Interviewer: The target is a dual specificity protein phosphatase-like protein from Halomonadaceae: MATVTFVPQCVAEKICGEFGFTISIMPPGELANINGDYGRLHFDDTETPCPGLVMFDTTMASKAIGWAEINVDDGGSLLVHCEAGISRSAAVAQWLADNMGYELVMHPDGIGTTQFYNRHVYRTLDAANGNNMAAWYAEQEMKYRMMT

The starting minibinder is: MSRITQPVDPDISDEELIRAVIRLAGLDVPPESVHLERLGESRYRIRLEDGSGFIARVRDGRLSIMPSEHRR

Co-folded model of the target and the binder:
């Protein structure tokens, strides 16, 4: 059974070597000190459009899904982190557990719950995976109509 | 999708795997400049001389690759 764990940045920087692959989430322009095999995503912790902030998008979601797909087959251990380990990483970890057969494992130095997960990140993963695409397309139509 | 995949022979050799990655990723490099390391039964780390690379999987007759980083 492949596992996924989510933690704050400071925890991930200490434990990343214990995991087969790390998805490292930081705000644009910031890097966590991650070793081993990893992929980086850069987006802000926002659930709605906000000037100057970078939202999670379907391109980033496709990367997270692709990394997860490559690592699930070896019974691997996937680490996900963001700065605080509360919202962005929780959404990714919970979505992988719900949709890709990962077992969610809580780390003792993490928050111990995914209940505060970023809803935009979760819905964007659904959209990228083809889940509930009608909701994603409706959101894109609303954005287009507001622009005209 | 960011995930790139193609069919491959399940008994693919390391040399054939390197060539498949070069083709799939659209790389303009000689095969001898590409370094391959096995990470598990189906997973590989692919490194180029410029430090860039991929993680790859060969499973169920398919090769899949994703850009990835590696640091000791």
């Amino acid at each position: 059974m492949a596992t996924v764990t989510f933690v704050p940045q400071c925890v991930a920087e200490k434990i990343c070597g214990e995991f087969g692959f790390t998805i490292s989430i930081m705000p644009p322009g910031e890097l966590a000190n991650i070793n081993g095999d990893y992929g980086r995503l850069h987006f802000d912790d926002t659930e709605t459009p906000c000037p100057g902030l970078v939202m999670f998008d379907t391109t980033m979601a496709s990367k997270a899904i692709g990394w997860a797909e490559i690592n699930v087959d070896d019974g691997g251990s996937l680490l996900v982190h963001c700065e605080a380990g509360i919202s962005r990483s929780a959404a990714v970890a919970q979505w992988l557990a719900d949709n890709m057969g990962y077992e969610l494992v809580m780390h003792p130095d993490g928050i111990g719950t995914t209940q505060f997960y970023n809803r935009h990140v979760y819905r964007t993963l659904d959209a990228a995976n083809g889940n509930n695409m009608a909701a994603w397309y409706a959101e894109q139509e609303m954005k287009y109509r507001m622009m005209t | 999708m960011s995930r790139i995949t193609q069919p491959v022979d399940p008994d693919i050799s390391d040399e054939e795997l390197i060539r498949a990655v070069i083709r799939l990723a659209g790389l303009d490099v000689p095969p001898e400049s590409v370094h391959l390391e096995r990470l598990g039964e189906s997973r590989y780390r692919i490194r180029l001389e410029d430090g860039s690379g991929f993680i790859a999987r060969v499973r169920d007759g398919r090769l899949s690759i994703m850009p990835s980083e590696h640091r000791r």

All structures and outcomes here come from computational predictions of the interface, not from measurements.

The first step puts arginine in place of binder Glu41, leucine in place of Ile65, tryptophan in place of His70 and phenylalanine in place of Arg71. The first two graze the target; the others hydrogen-bond to its Asn33–Asp37 loop. True or false: predicted binding stays about equal?

Designer: False; it is predicted to be far worse, with no reliable pose. Bulky aromatics may suit that polar loop poorly. The starting design remains our template, replaced only when a variant beats it.

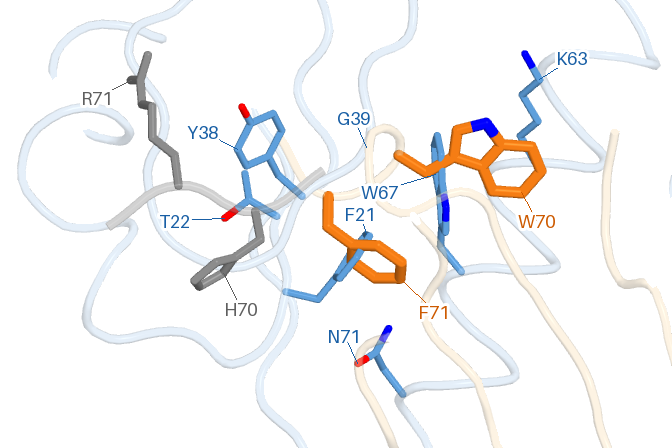
Phe71 and Trp70 overlaid on the template pose near target Tyr38 and Trp67, with old side chains gray, new ones orange and target residues blue. Dashes in these pictures mark polar contacts in a single prediction; some don't hold up in repeat predictions, and the text doesn't count them.

Interviewer: Next come glycine in place of Ser2, phenylalanine in place of Gly40, glutamine in place of Ser42 and alanine in place of Ile65. Ser2 rests on target Ser62, and Ser42 hydrogen-bonds to target Asp74. What is the predicted consequence?

Designer: Much weaker engagement. Both contacts vanish, and Phe40 finds no partner. Glutamine may be too long for that hydrogen bond.

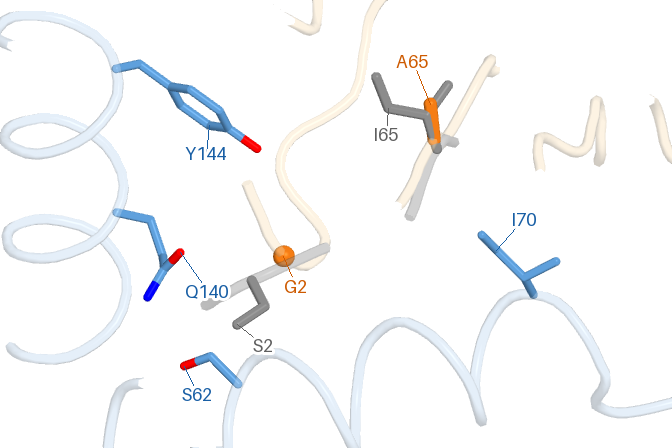
Gly2 and Ala65 with target Ser62 and Ile70, the old binder overlaid.

Interviewer: Take isoleucine in place of Arg3, tyrosine in place of Arg19, threonine in place of Ser42 and lysine in place of Arg43. On the target, Arg3 pairs with Glu69, Ser42 and Arg43 bind Asp74, and Arg43 also meets Ile70 and Asn71. Do we lose affinity?

Designer: No, we are predicted to gain it, and this becomes the template. Ile3 lies against target Gly66, Glu69 and Ile70, plausibly extending the hydrophobic contact along that helix. Thr42 hydrogen-bonds to target Asp73, while Lys43 keeps the Ile70 and Asn71 contacts and reaches the target's Gly20 backbone. Tyr19 makes no lasting contact. No single change can claim the credit.

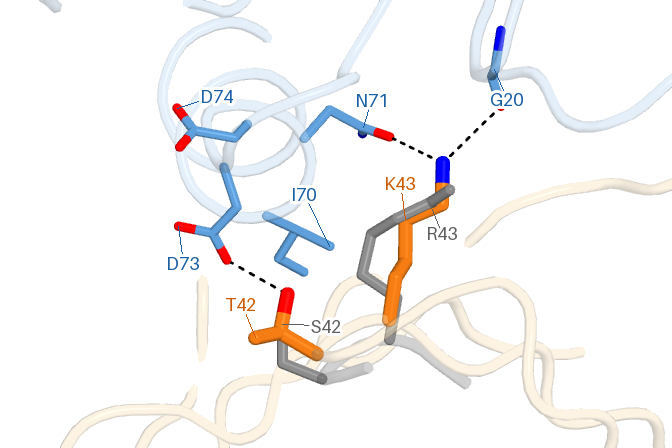
Lys43 and Thr42 with target Gly20, Asn71 and Asp73.

Interviewer: Consider threonine in place of Ile55, tyrosine in place of Arg57, aspartate in place of Ile65 and alanine in place of Arg71. On the target, Ile55 covers Phe21 and Ile70, Arg57 pairs with Asp73, and Arg71 lies along Asn35 and Gly36. Harmful or helpful?

Designer: Very harmful in the prediction, leaving no dependable pose. Shrinking a hydrophobic contact while removing a salt bridge could explain it.

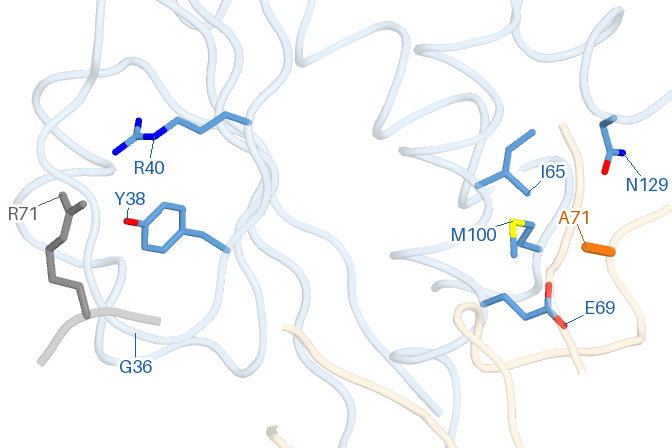
Ala71 overlaid on the template pose, with target Gly36, Tyr38 and Arg40.

Interviewer: Now proline in place of Ile3, glycine in place of Ala25, arginine in place of Gly26 and leucine in place of Ile55. Ile3 and Ile55 both touch target Ile70; the other two make no stable contact. Is binding preserved?

Designer: No, predicted binding is reduced. Pro3 leaves the target helix, a loss apparently not repaid by Leu55 adding target Asp37 or Arg26 meeting target Tyr137.

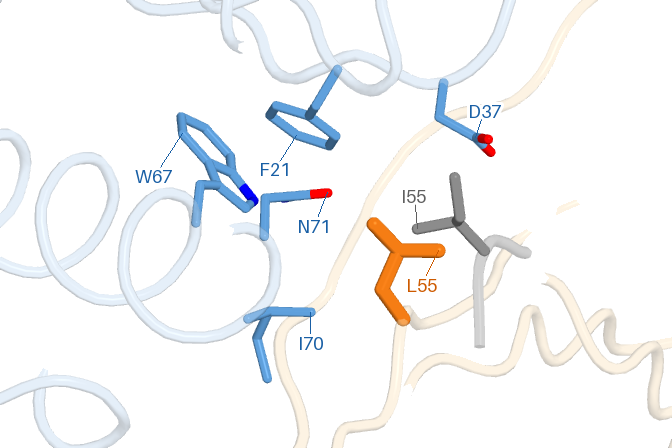
Leu55 with target Phe21, Asp37 and Ile70.

Interviewer: Try lysine in place of Ile3, glutamate in place of Lys43, alanine in place of Arg45 and aspartate in place of Glu69. On the target, the first two touch Ile70, Arg45 pairs with Asp37, and binder Glu69 lies against Tyr38. Is it true that variant and template bind about equally?

Designer: No, predicted binding is far worse, with no settled pose. A salt bridge is removed, and Glu43 would bring negative charge near target Asp73 and Asp74.

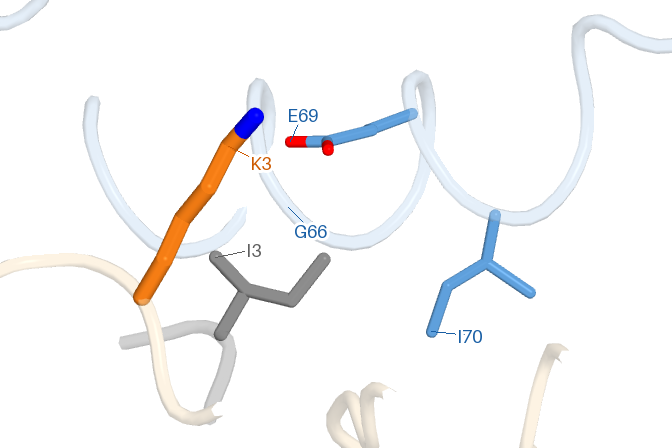
Lys3 overlaid on the template pose, with target Gly66, Glu69 and Ile70.

Interviewer: What do you predict for histidine in place of Met1, arginine in place of Ile55, glycine in place of Glu69 and aspartate in place of Arg71? On the target, Met1 brushes Lys63, Ile55 covers Phe21 and Ile70, and the last two form backbone hydrogen bonds with Tyr38 and Gly36.

Designer: Probably much weaker engagement. The backbone bonds survive and Arg55 pairs with target Asp37, but Arg55 and Lys43 lose target Ile70, and Gly69 cannot pack against target Tyr38. Lost packing seems to outweigh the new salt bridge.

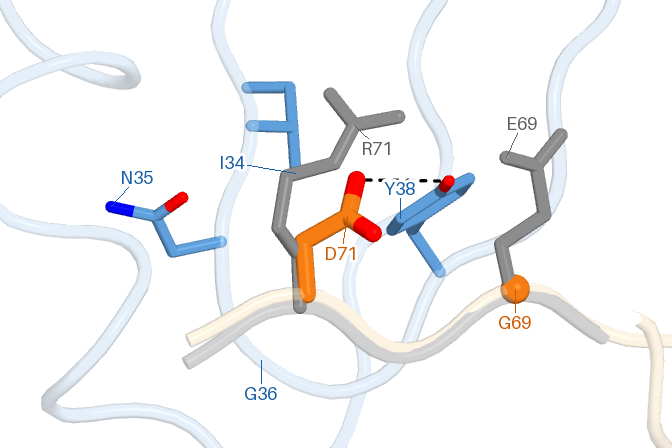
Asp71 and Gly69 with target Asn35, Gly36 and Tyr38, the old binder overlaid.

Interviewer: Suppose methionine in place of Ser68, tryptophan in place of Glu69, aspartate in place of His70 and tyrosine in place of Arg71. Ser68 touches target Phe21, and the rest follow target Asn35 to Tyr38. Does affinity fall?

Designer: Yes, predicted affinity falls sharply and the pose shifts. Trp69 holds target Tyr38 and Asp70 pairs with target Arg40, but His70's hydrogen bonds are gone and Tyr71 disengages. The tail probably needs its original fit along the loop.

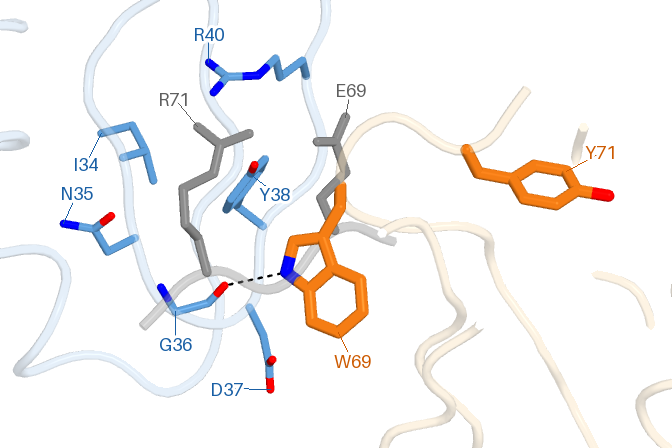
Trp69 and Tyr71 with target Gly36, Tyr38 and Arg40.

Interviewer: Then asparagine in place of Leu39, aspartate in place of Met66, aspartate in place of Glu69 and glutamate in place of Arg72. Met66 nestles among target Lys63, Gly66, Trp67 and Ile70, and binder Glu69 meets target Tyr38. Does this help or harm?

Designer: It is predicted to harm greatly, and no convincing pose emerges. Asp66 is a likely contributor, since burying a charge in a greasy patch is costly.

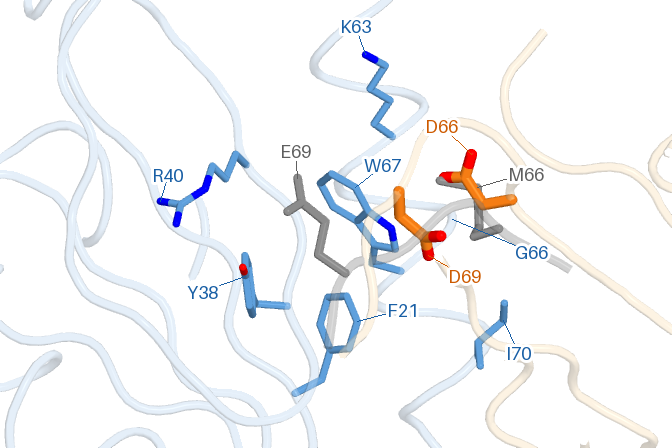
Asp66 and Asp69 overlaid on the template pose, with target Tyr38, Trp67 and Ile70.

Interviewer: Does binding survive phenylalanine in place of Leu39, glutamate in place of Lys43, valine in place of Ala56 and leucine in place of Ile65? Lys43 hydrogen-bonds to target Gly20 and Asn71; the others only skim the target.

Designer: No, predicted binding is greatly reduced, without a trustworthy pose. Glutamate cannot donate a hydrogen bond to a backbone carbonyl as lysine can, though the other changes might also disturb the binder's fold.

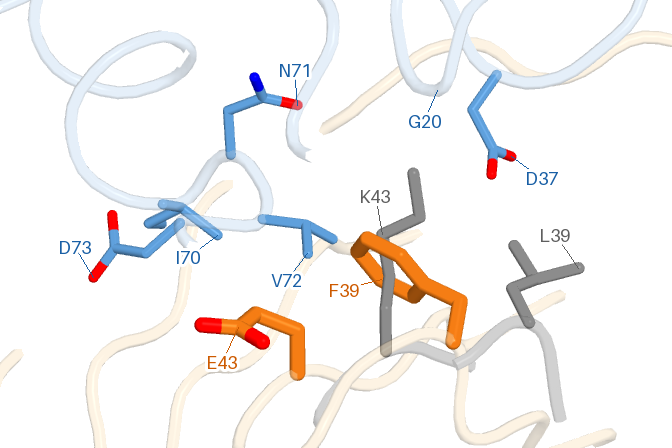
Glu43 and Phe39 with target Gly20, Asp37 and Asn71.

Interviewer: Take glycine in place of Ser2, proline in place of Ile3, threonine in place of His35 and leucine in place of Ile55. Ile3 spans target Gly66, Glu69 and Ile70, and Ile55 covers target Phe21 and Ile70. True or false: binding is about equal?

Designer: False; the variant is predicted to bind worse. Pro3 retains only target Gly66, and Lys43 slips off target Ile70. Thinner coverage there may matter, but Pro3 and Leu55 have appeared together both times, so their effects are inseparable.

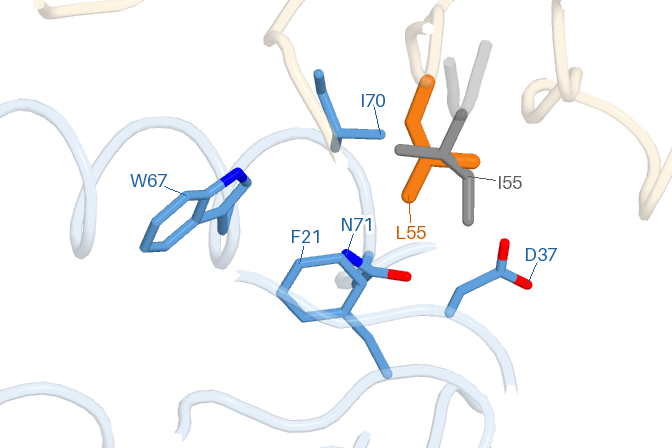
Leu55 beside target Phe21, Trp67 and Ile70.

Interviewer: Predict the effect of glutamate in place of Met1, valine in place of Ile3, leucine in place of Ser64 and threonine in place of Glu69. On the target, Met1 grazes Lys63, Ile3 and more faintly Ser64 touch Ile70, and binder Glu69 meets Tyr38.

Designer: Probably far weaker engagement. Glu1 pairs with target Lys63, Leu64 packs against the helix, and Thr69 keeps target Tyr38. However, Val3 reaches only target Gly66, and Thr42 and Lys43 lose their bonds to target Asp73 and Gly20. The contacts don't clearly explain so large a drop.

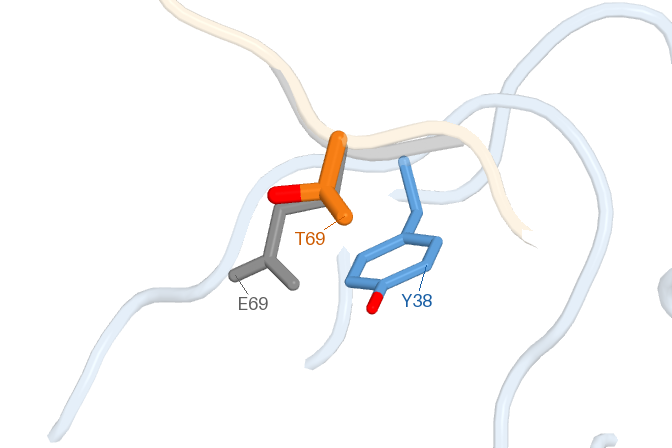
Thr69 with target Tyr38, the old binder overlaid.

Interviewer: Now glutamine in place of Met1, glycine in place of Ser2, lysine in place of Arg59 and lysine in place of Arg71. On the target, the first two brush Lys63 and Ser62, Arg59 pairs with Asp73, and Arg71 follows Asn35 and Gly36, near Arg40. Do we lose affinity?

Designer: No, predicted affinity rises, making this the template. Gln1 packs against target Thr59 and Lys63, and Lys59 keeps the salt bridge. Lys71 retains the loop contacts, hydrogen-bonds to target Asn33 and no longer crowds target Arg40, which may ease repulsion. Gly2 also appeared in two weaker variants, so it probably isn't decisive.

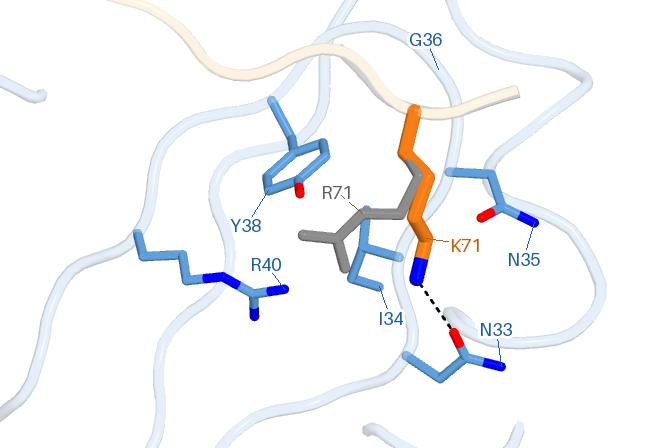
Lys71 with target Asn33, Asn35, Gly36 and Arg40.

Interviewer: Consider glutamine in place of Arg45, leucine in place of Arg57, tyrosine in place of Glu69 and methionine in place of Arg72. Arg45 and Arg57 pair with target Asp37 and Asp73, and binder Glu69 rests on target Tyr38. Helpful or harmful?

Designer: Strongly harmful by prediction, with no clear pose. Removing both salt bridges plausibly leaves those aspartates poorly compensated.

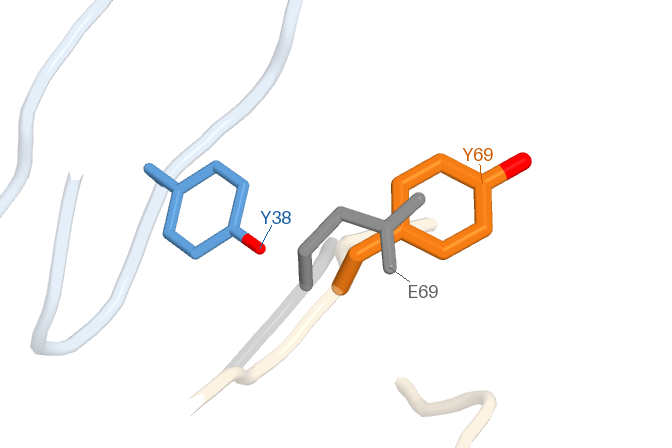
Tyr69 overlaid on the template pose, with target Tyr38.

Interviewer: Try isoleucine in place of Leu39, histidine in place of Lys43, glutamine in place of Lys59 and leucine in place of Ile65. Lys43 bonds to target Gly20 and Asn71, and Lys59 to target Asp73. Is binding retained?

Designer: No, predicted binding drops steeply. His43 moves to the target's Ile70 backbone and Asp74, while Gln59 hardly reaches target Asp73. This acidic region seems to prefer long, positive side chains.

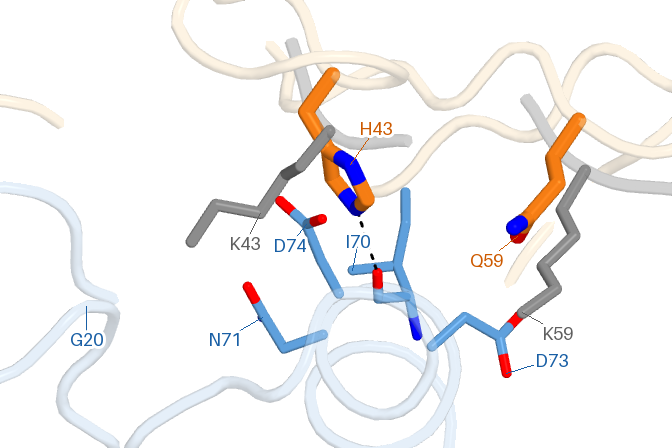
His43 and Gln59 with target Ile70, Asp73 and Asp74.

Interviewer: Take tyrosine in place of Lys43, leucine in place of Ala56, tyrosine in place of Arg57 and isoleucine in place of Arg72. Lys43 and Arg57 both touch target Ile70 and bond to polar neighbors. Would you call the binding about equal?

Designer: No, it is predicted to be far worse, and the pose is uncertain. Rigid, neutral rings probably cannot combine flexible packing with a charged tip.

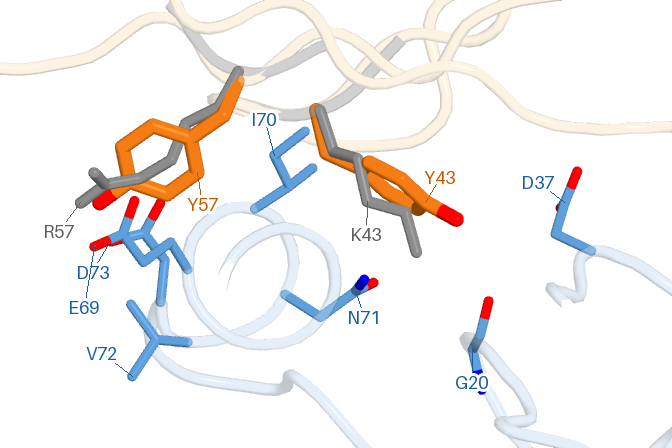
Tyr43 and Tyr57 overlaid on the template pose, with target Ile70, Asn71 and Asp73.

Interviewer: What follows from glycine in place of Thr42, serine in place of Arg45, aspartate in place of Pro67 and aspartate in place of Glu69? In order, they contact target Asp73, Asp37, Trp67 and Tyr38.

Designer: Much weaker predicted engagement, with no credible pose. Two aspartates lose partners and the binder grows more negative, which probably suits this surface badly.

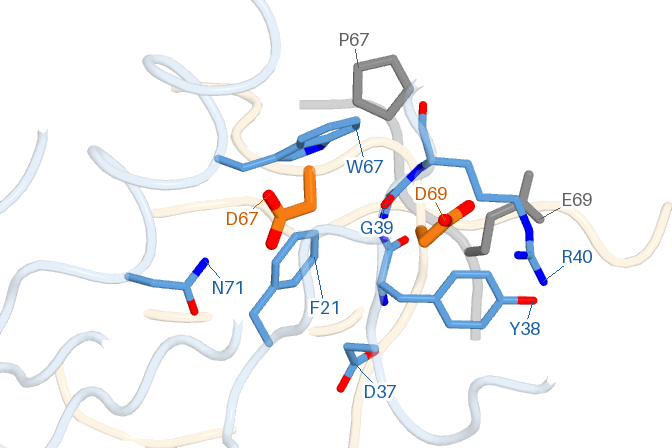
Asp69 and Asp67 overlaid on the template pose, with target Tyr38, Arg40 and Trp67.

Interviewer: Which design is best overall?

Designer: The template carrying Gln1, Gly2, Ile3, Tyr19, Thr42, Lys43, Lys59 and Lys71. It has a confident modelled interface and is predicted to bind far better than the start: QGIITQPVDPDISDEELIYAVIRLAGLDVPPESVHLERLGETKYRIRLEDGSGFIARVKDGRLSIMPSEHKR

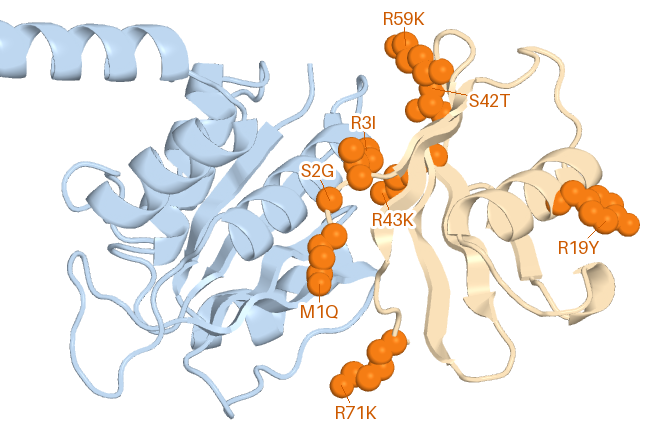
The final complex, target pale blue and binder pale orange, with side chains that differ from the start as orange spheres.

Interviewer: What does this target want from a binder?

Designer: The predictions favor hydrophobic cover over target Phe21, Gly66, Trp67 and Ile70, supplied by binder Ile3, Ile55 and Met66. Around it they favor positive side chains: Arg45 for target Asp37, Arg57 and Lys59 for target Asp73, and Lys43 for target Gly20 and Asn71. Binder Thr42 adds a short hydrogen-bond donor for target Asp73.

They also favor a tail that follows the target's Asn33–Tyr38 stretch, with binder Glu69 and Lys71 making backbone hydrogen bonds and His70 bonding to target Gly36 and Asp37. Every variant replacing binder Glu69 fares far worse.

They disfavor charges or smaller residues in the hydrophobic patch, acidic or neutral replacements for the positive anchors, and bulky aromatics in the tail. Because changes always come in groups, these preferences remain inferences.